Nanobody variants against a Burkholderiales DUF3168 domain-containing protein

The nanobody covers a surface of the target, a DUF3168 domain-containing protein from Burkholderiales, that centres on a loop running from a helix into a strand. The loop offers a proline, a threonine and exposed backbone groups. Beside it, a second helix presents a small hydrophobic patch of alanine and leucine, with aspartates at one end.

Target sequence: MLALEAPLKARLQALPQLTGWAVRMGTEHADRRVVPAADVRCAGASVPDRKSGAVMVAPEWQVTLVLRRGDDAAALLDAAMAAVITSLHNWQPGQQGGRGWEPWSLARITEPLLSDDGLTGYELTFSTGARYMGQQ

Starting nanobody: QGQLVESGGGLVQPGGSLRLSCADAGSISSSLGIGWYRQAPGKERELVARMMRGIYTTYADFVKGRFTISRDNAKSTLYLQMNSLKPEDTAMYYCAKVARSSRSGVGVYWGQGTRVTVSA

Computed backbone of the complex, before any changes:
Amino acid sequence: MLALEAPLKARLQALPQLTGWAVRMGTEHADRRVVPAADVRCAGASVPDRKSGAVMVAPEWQVTLVLRRGDDAAALLDAAMAAVITSLHNWQPGQQGGRGWEPWSLARITEPLLSDDGLTGYELTFSTGARYMGQQ
Amino acid sequence: QGQLVESGGGLVQPGGSLRLSCADAGSISSSLGIGWYRQAPGKERELVARMMRGIYTTYADFVKGRFTISRDNAKSTLYLQMNSLKPEDTAMYYCAKVARSSRSGVGVYWGQGTRVTVSA
Repeated sequence: MLALEAPLKARLQALPQLTGWAVRMGTEHADRRVVPAADVRCAGASVPDRKSGAVMVAPEWQVTLVLRRGDDAAALLDAAMAAVITSLHNWQPGQQGGRGWEPWSLARITEPLLSDDGLTGYELTFSTGARYMGQQ
Repeated sequence: QGQLVESGGGLVQPGGSLRLSCADAGSISSSLGIGWYRQAPGKERELVARMMRGIYTTYADFVKGRFTISRDNAKSTLYLQMNSLKPEDTAMYYCAKVARSSRSGVGVYWGQGTRVTVSA
């Protein structure tokens, strides 16, 4: 499922509305103090169907948009959020890591836990799914 | 306002070179950055190269080393020098300028595009 990092990074980097934002994947070494940023992590997966020789693995992917508080913060954050939703909701990753991935679907938007009071943001959670083969 | 006009596209053989130009004829004074994007038929738009006020340049992994973004401030023109062109580089090439907007926080201003075709 972490094979989705590379196409996801390229897709977020293509958003002009994220010009000046660091785009960071969960497995990358990066200075995570740099803001504004789009931080991406895979937050685990559910296994909704286990009755066959294949299982459905349904990961949740989080895109955390974080920037410094200020007069323009609300407008910049809303522009970034709208661009990410437009890009990722119903995105079809296709074949990645030897398996077909279902279209991405926005599941929720939450307030992120931030350690610096000068920061603000949104956490966008997307779901997808793919089949993994088990013993036949 | 804030019209961007691309030029310099054309037909070129593999291994050839082209220089794209993006003239900024608009009155938009503030800019978060300006860059080149491309879209091949049946594919999604992707970043090629981006420049932020001459301090930072970013290149997509597929073009690093072959393409160079530059800017002439006196002419208000952004350039993309494309060398060692491959058939995979065939696309419409667009420039886009990103500026602050009081209504939506960010304004994106696209040019009309210039076509690049790389074929034997």

Residues are numbered sequentially along each chain, not by an antibody scheme. Every structure and every effect on binding here is computed by a predictive model, not measured.

The central target loop runs from Leu15 to Trp21. In the starting design, binder residues Tyr37, Val98, Val108 and Trp110 gather around its Pro16, while CDR2 lies against its Thr19 and Gly20. CDR3 also reaches the second target helix at Asp72, Leu76 and Ala79, and the binder's framework Glu44 forms a salt bridge with target Arg11. Each mutant is built on the best design so far, initially this one, and compared with it. All substitutions are in the binder.

T58D places a carboxylate in CDR2, where the threonine has no consistent contact with the target. The mutant scores below the starting design and is set aside. Asp58 only grazes target Gln13 and Val23, but other contacts rearrange: binder Arg50 trades its backbone hydrogen bond at target Gln13 for one at Leu18, and the salt bridge to target Arg11 disappears. The cost may therefore be indirect.

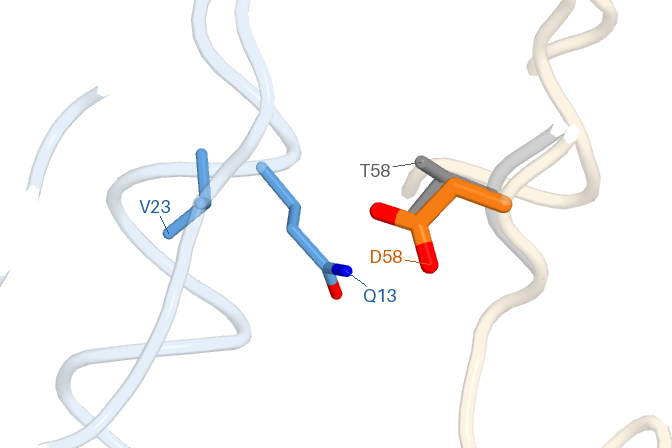
T58D near target Gln13 and Val23, with the old binder laid onto the new pose, the old side chain in gray, the new one in orange and target residues in blue. Only one of the repeated predictions is pictured each time, with dashes for its possible hydrogen bonds; the discussion ignores those that don't recur across predictions.

V98Q puts a longer, polar side chain in place of a CDR3 valine that rests against target Pro16 and Thr19. Predicted binding is essentially unchanged, and valine stays. The binder shifts as Gln98 hydrogen bonds to the backbone of target Gln17 and Gly20 and meets Leu76. These gains plausibly offset the contacts lost with target Gln13, Pro16 and Thr19.

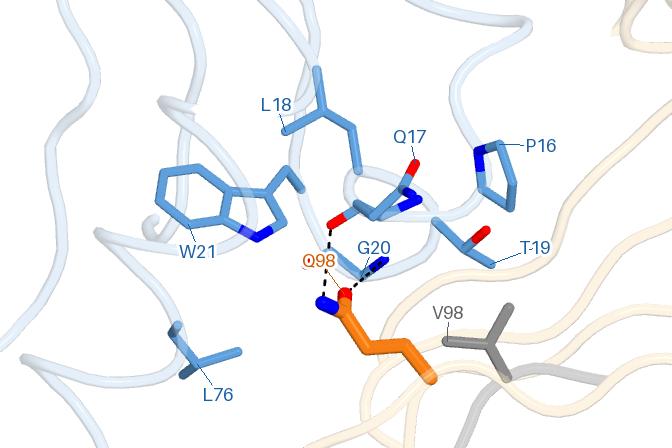
V98Q beside the target loop from Pro16 to Trp21 and target Leu76.

G105S adds a small hydroxyl side chain to a CDR3 glycine that only skims target Ala75 and Leu76. It scores level with the starting design and is not kept. Ser105 makes just a glancing contact with target Ala75, which suggests a position with room for serine but little for it to hold.

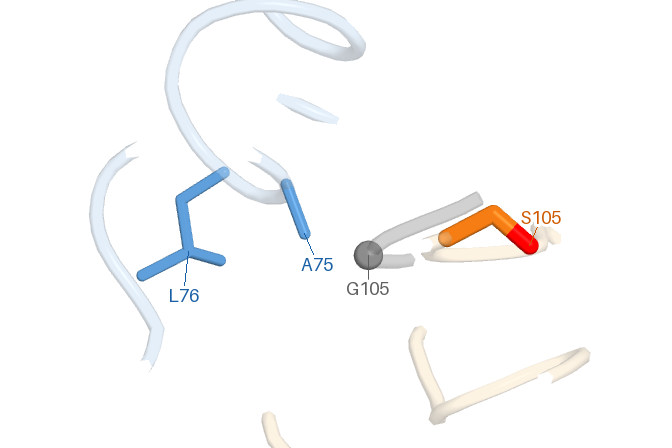
G105S beside target Ala75 and Leu76.

R50L/S104M changes CDR2 and CDR3 together. Binder Arg50 hydrogen bonds to the backbone of target Gln13 and lies against Thr19, while binder Ser104 brushes target Ala75 and Ala79. The pair is predicted to weaken binding greatly and is dropped. The model cannot place this mutant reliably, so no new contacts can be read. Leucine's inability to make side-chain hydrogen bonds is a possible cause, but the methionine could also contribute.

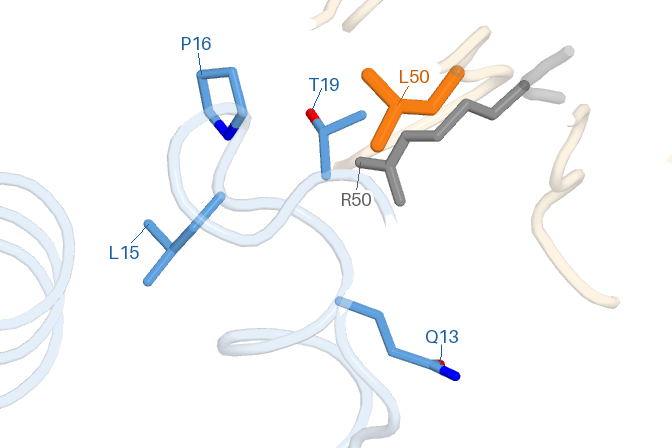
R50L with target Gln13, Leu15, Pro16 and Thr19.

V106E introduces a negative charge at a CDR3 valine that sits on target Leu76 and Ala79. The mutant scores far below the starting design and is discarded. No dependable binding orientation emerges. A likely reason is that burying glutamate on this hydrophobic patch would strip away its water without supplying a polar partner.

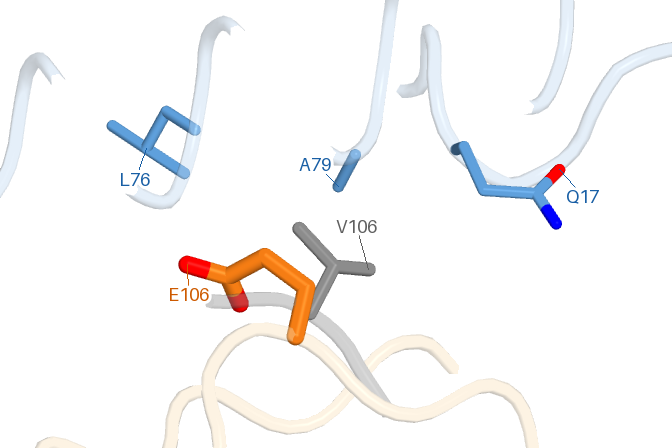
V106E with target Gln17, Leu76 and Ala79.

V106L offers the same target residues, Leu76 and Ala79, a larger hydrocarbon than valine. Predicted binding holds steady, so valine remains. Leu106 keeps both contacts, while binder Val98 and Arg100 lose some packing. The patch seems to accept either aliphatic side chain without rewarding the extra carbon.

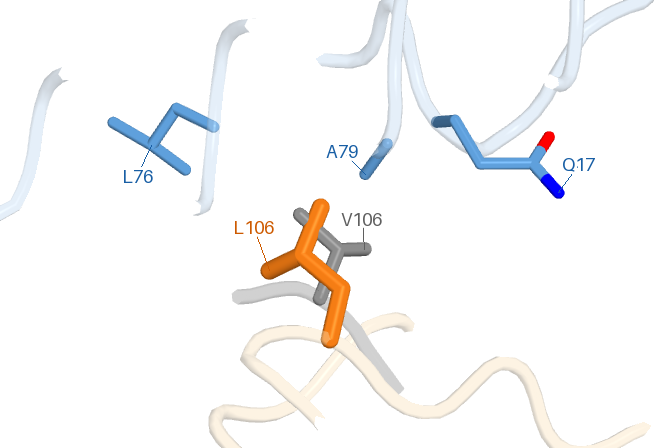
V106L with target Gln17, Leu76 and Ala79.

V98L lengthens the CDR3 side chain that touches target Pro16 and Thr19 while keeping it nonpolar. It is predicted to strengthen binding and becomes the best design so far. Leu98 now lies against target Gln17. Binder Arg50 gains hydrogen bonds to the backbone of target Leu15 and Leu18, and binder Val106 reaches target Ala75. Leucine may help by seating its neighbours better on both the loop and the helix.

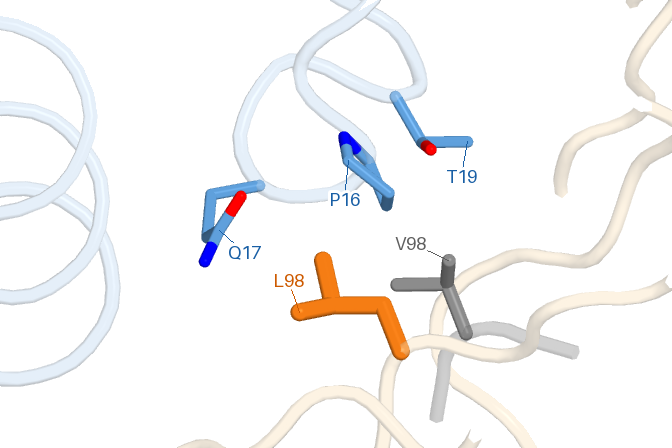
V98L among target Pro16, Gln17 and Thr19.

M52I, made on the Leu98 design, replaces a flexible CDR2 methionine that contacts target Gly20 with a branched side chain. It scores about the same and is not carried forward. Ile52 spreads across target Gly20, Trp21, Ala22 and Val34, but binder Tyr37 leaves target Pro16 and the salt bridge to target Arg11 is lost. Gains on one side of the site appear to be paid for on the other.

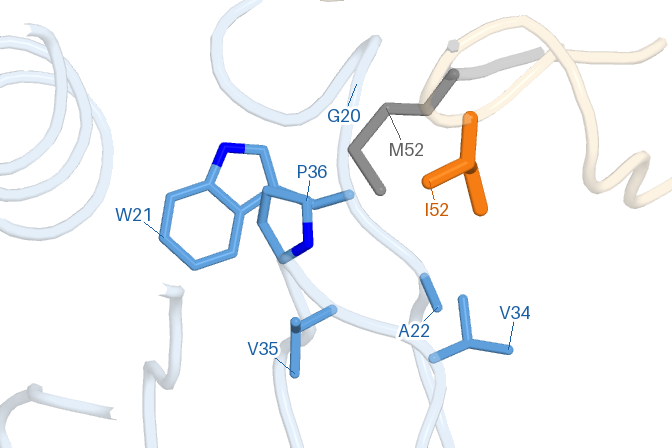
M52I with target Gly20 to Ala22 and Val34 to Pro36, with the old binder laid onto the new pose.

T58D is now made with Leu98 present, and the CDR2 threonine again has no lasting target contact. The mutant scores above the best design so far and replaces it. Asp58 has no stable partner either, and the binder loses contacts from Leu47 to target Gln13 and from Arg50 to target Leu18, so the contacts do not explain the gain. The same substitution scores below the starting design when Val98 is present, showing how much a predicted effect can depend on its background.

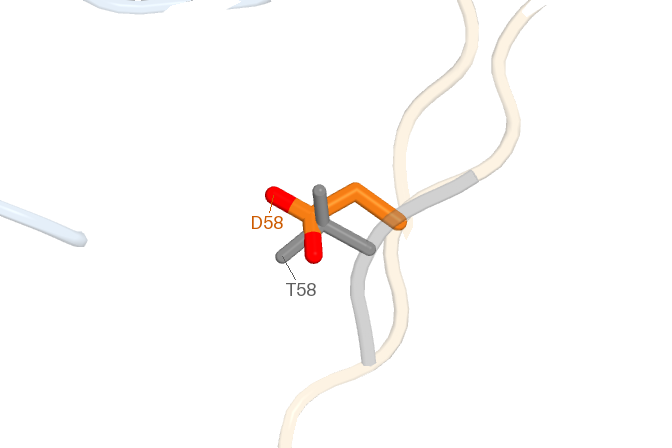
T58D, with no target residue close enough to be drawn.

L32G/L98N removes two leucines from the Asp58/Leu98 design. Leu32 in CDR1 lightly touches target Leu76, and Leu98 in CDR3 rests on target Gln17. A large weakening of binding is predicted, and both leucines stay. The binder moves, with Asn98 hydrogen bonding to the backbone of target Gln17 and Gly32 just reaching target Gly20. Binder Val106 loses target Ala79. The new polar contacts may be a poor exchange for hydrophobic bulk, though the effects of the two substitutions cannot be separated.

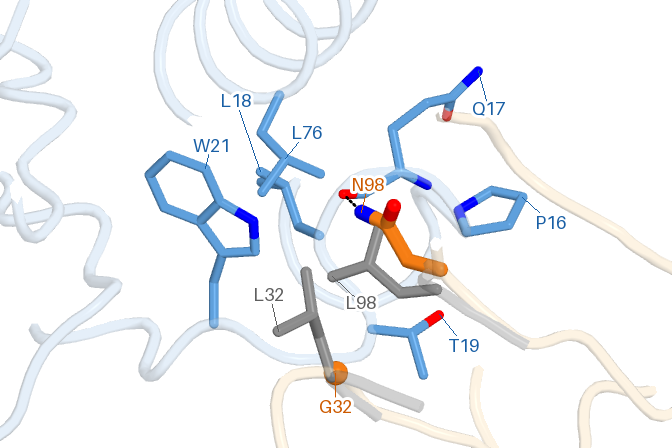
L32G/L98N with target Pro16 to Thr19, Trp21 and Leu76, with the old binder laid onto the new pose.

S104I makes a CDR3 serine at the fringe of target Ala75 larger and hydrophobic. The mutant scores on a par with the best design so far, which keeps its serine. Ile104 finds no regular contact with the target, so the added bulk probably sits outside the interface.

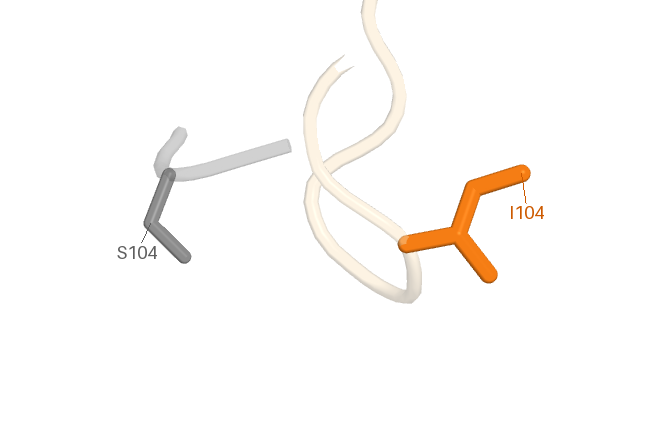
S104I, with the old binder laid onto the new pose and no target residue near enough to be drawn.

S104M/V106Y enlarges two CDR3 residues: Ser104, which grazes target Ala75, and Val106, which sits against target Ala75 and Ala79. It scores far below the best design so far and is rejected. Met104 remains marginal. Tyr106 hydrogen bonds to target Asp72 and contacts Asp72 and Leu76 in place of the alanines, and binder Arg50 loses its bond to target Leu15. The ring may be too large for the spot that valine fills, although S104M is not tested alone and may share the blame.

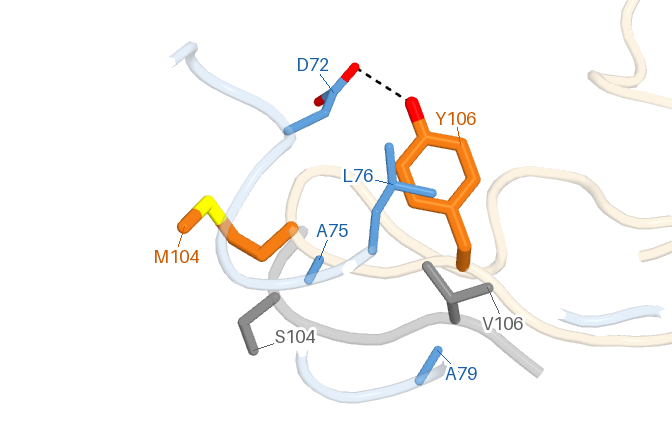
S104M/V106Y with target Asp72, Ala75, Leu76 and Ala79.

M52L/L98Q alters the CDR2 methionine, here only skimming target Thr19 and Gly20, and the CDR3 leucine on target Gln17. The pair is predicted to weaken binding and is not kept. Leu52 covers target Gly20, Trp21 and Ala22, while Gln98 hydrogen bonds to the backbone of target Gln17 and Gly20. The binder shifts, however, and its Tyr37 comes away from target Ala14 and Pro16. Lost framework packing may outweigh the local gains.

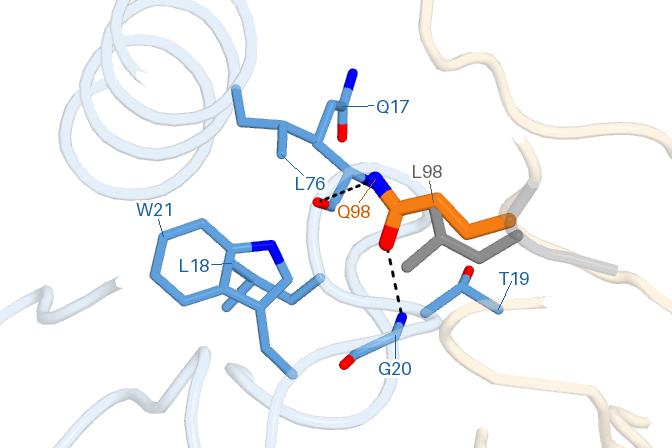
L98Q with target Gln17 to Trp21 and Leu76, with the old binder laid onto the new pose.

R50H/R100Y exchanges two arginines for aromatic residues. Arg50 in CDR2 hydrogen bonds to the backbone of target Gln13 and Leu15 and leans on Thr19, and Arg100 in CDR3 forms a salt bridge with target Asp72. The mutant scores above the best design so far, and both substitutions are carried forward. In a shifted pose, His50 lies against target Thr19, Gly20 and Trp21 and hydrogen bonds to the backbone of Gly20 and Trp21. Tyr100 bonds to the backbone of target Asp71 and rests along Asp71, Asp72 and Ala75. The shorter histidine plausibly lets CDR2 settle closer to the loop, but this mutant alone cannot divide the credit.

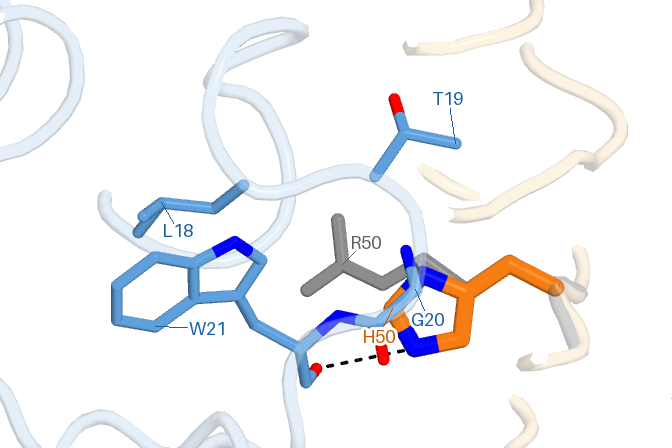
R50H with target Leu18, Thr19, Gly20 and Trp21, with the old binder laid onto the new pose.

G35S gives a side chain to a CDR1 glycine in faint contact with target Thr19. It is predicted to weaken binding sharply, and glycine is retained. The model finds no trustworthy arrangement for the complex. One interpretation is that the target loop approaches too closely here to leave room even for serine.

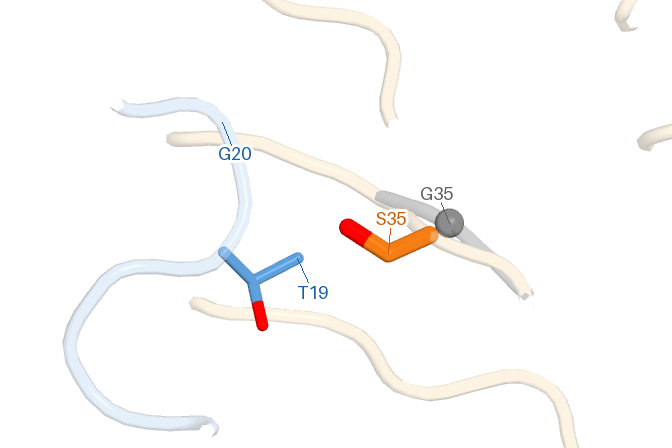
G35S near target Thr19 and Gly20, with the mutant laid onto the earlier design's pose.

H50S/Y100R shrinks the histidine that contacts target Thr19 to Trp21 and restores arginine where tyrosine meets target Asp71, Asp72 and Ala75. Predicted binding is about the same, so His50 and Tyr100 stay. Ser50 keeps a hydrogen bond to the backbone of target Gly20, and Arg100 regains the salt bridge with target Asp72. This mutant differs from the earlier Asp58/Leu98 design only in having serine for arginine at position 50, which suggests that a compact polar residue there matters more than tyrosine at position 100.

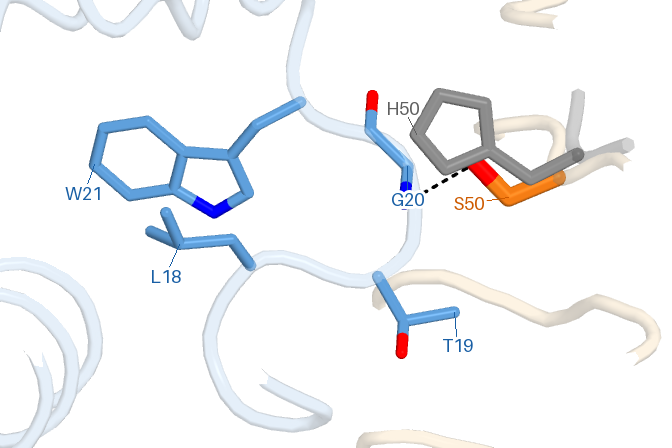
H50S with target Leu18, Thr19, Gly20 and Trp21.

H50R/M52I changes two CDR2 residues: His50, on target Thr19 to Trp21, and Met52, which now touches target Gly20, Val35 and Pro36. The mutant scores far below the best design so far and is set aside. Arg50 hydrogen bonds to the backbone of target Leu18 and Trp21 but keeps close packing only with Thr19. Ile52 contacts target Gly20 and Ala22, and binder Leu98 loses target Leu76. Since M52I is neutral in an earlier background, arginine is the likelier cause.

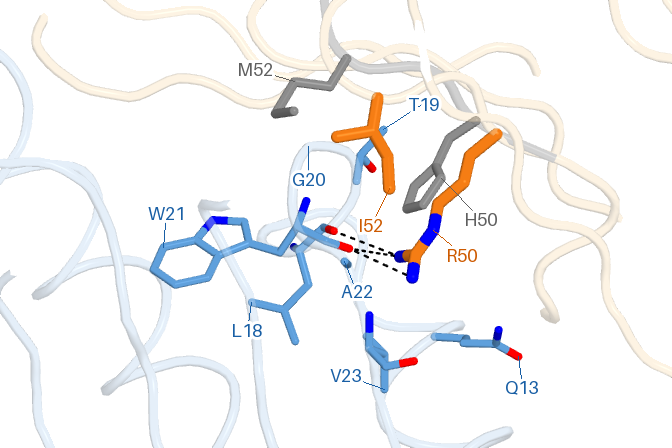
H50R/M52I with target Gln13 and the stretch from Leu18 to Val23.

H50R alone replaces the histidine lying on target Thr19, Gly20 and Trp21. It is predicted to weaken binding greatly, so histidine stays. Arg50 still hydrogen bonds to the backbone of target Leu18 and Trp21, but the ring's packing is gone. Binder Met52 also loses target Val35, and binder Leu98 loses target Leu76. This isolates the advantage of histidine over arginine in this background, and suggests that the long side chain disturbs the surrounding fit even when it finds hydrogen bond partners.

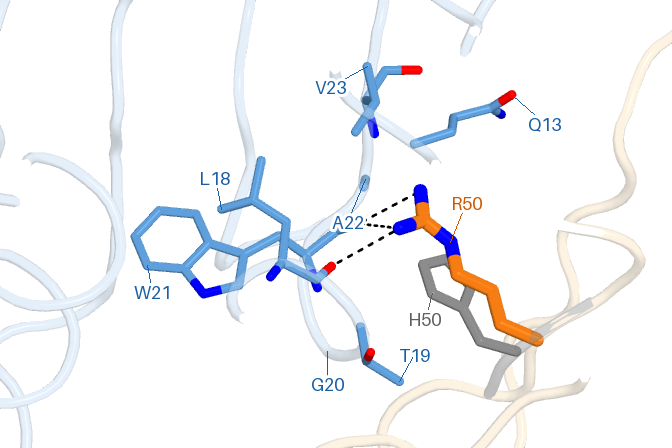
H50R with target Gln13 and the stretch from Leu18 to Val23.

The best design overall is R50H/T58D/V98L/R100Y. It scores far above the starting design, and its interface is predicted with confidence.

Final nanobody: QGQLVESGGGLVQPGGSLRLSCADAGSISSSLGIGWYRQAPGKERELVAHMMRGIYTDYADFVKGRFTISRDNAKSTLYLQMNSLKPEDTAMYYCAKLAYSSRSGVGVYWGQGTRVTVSA

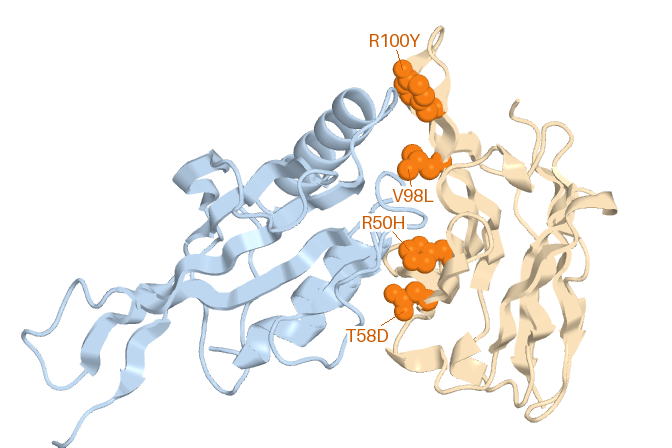
The whole final complex, with the target in pale blue, the binder in pale orange and the side chains that differ from the start as orange spheres.

Against the target's central loop, the predictions favor a compact polar side chain at binder position 50 that can hydrogen bond to the backbone around target Gly20. Histidine does this, as does serine when paired with Arg100. At position 98 they favor leucine, which in the final model spans target Gln17 and Leu76; mutants with amides there add hydrogen bonds without scoring higher. Binder Val108 and Trp110 cover target Pro16, and binder Tyr37 hydrogen bonds to target Thr19, though these positions are not varied.

On the target's second helix, the predictions favor a modest aliphatic residue at binder position 106, valine or leucine, over target Leu76 and Ala79. Position 100 can meet the neighbouring acidic residues with tyrosine or arginine. Extra packing at position 52 and single substitutions at 104 and 105 bring no predicted gain, and binder Asp58 is favored with Leu98 but not with Val98.

The predictions argue against glutamate at binder position 106, serine in place of Gly35, and arginine at position 50 in the final background. With less certainty, because they appear only in double mutants, tyrosine at 106, leucine at 50, methionine at 104, glycine at 32 and asparagine at 98 are also best avoided.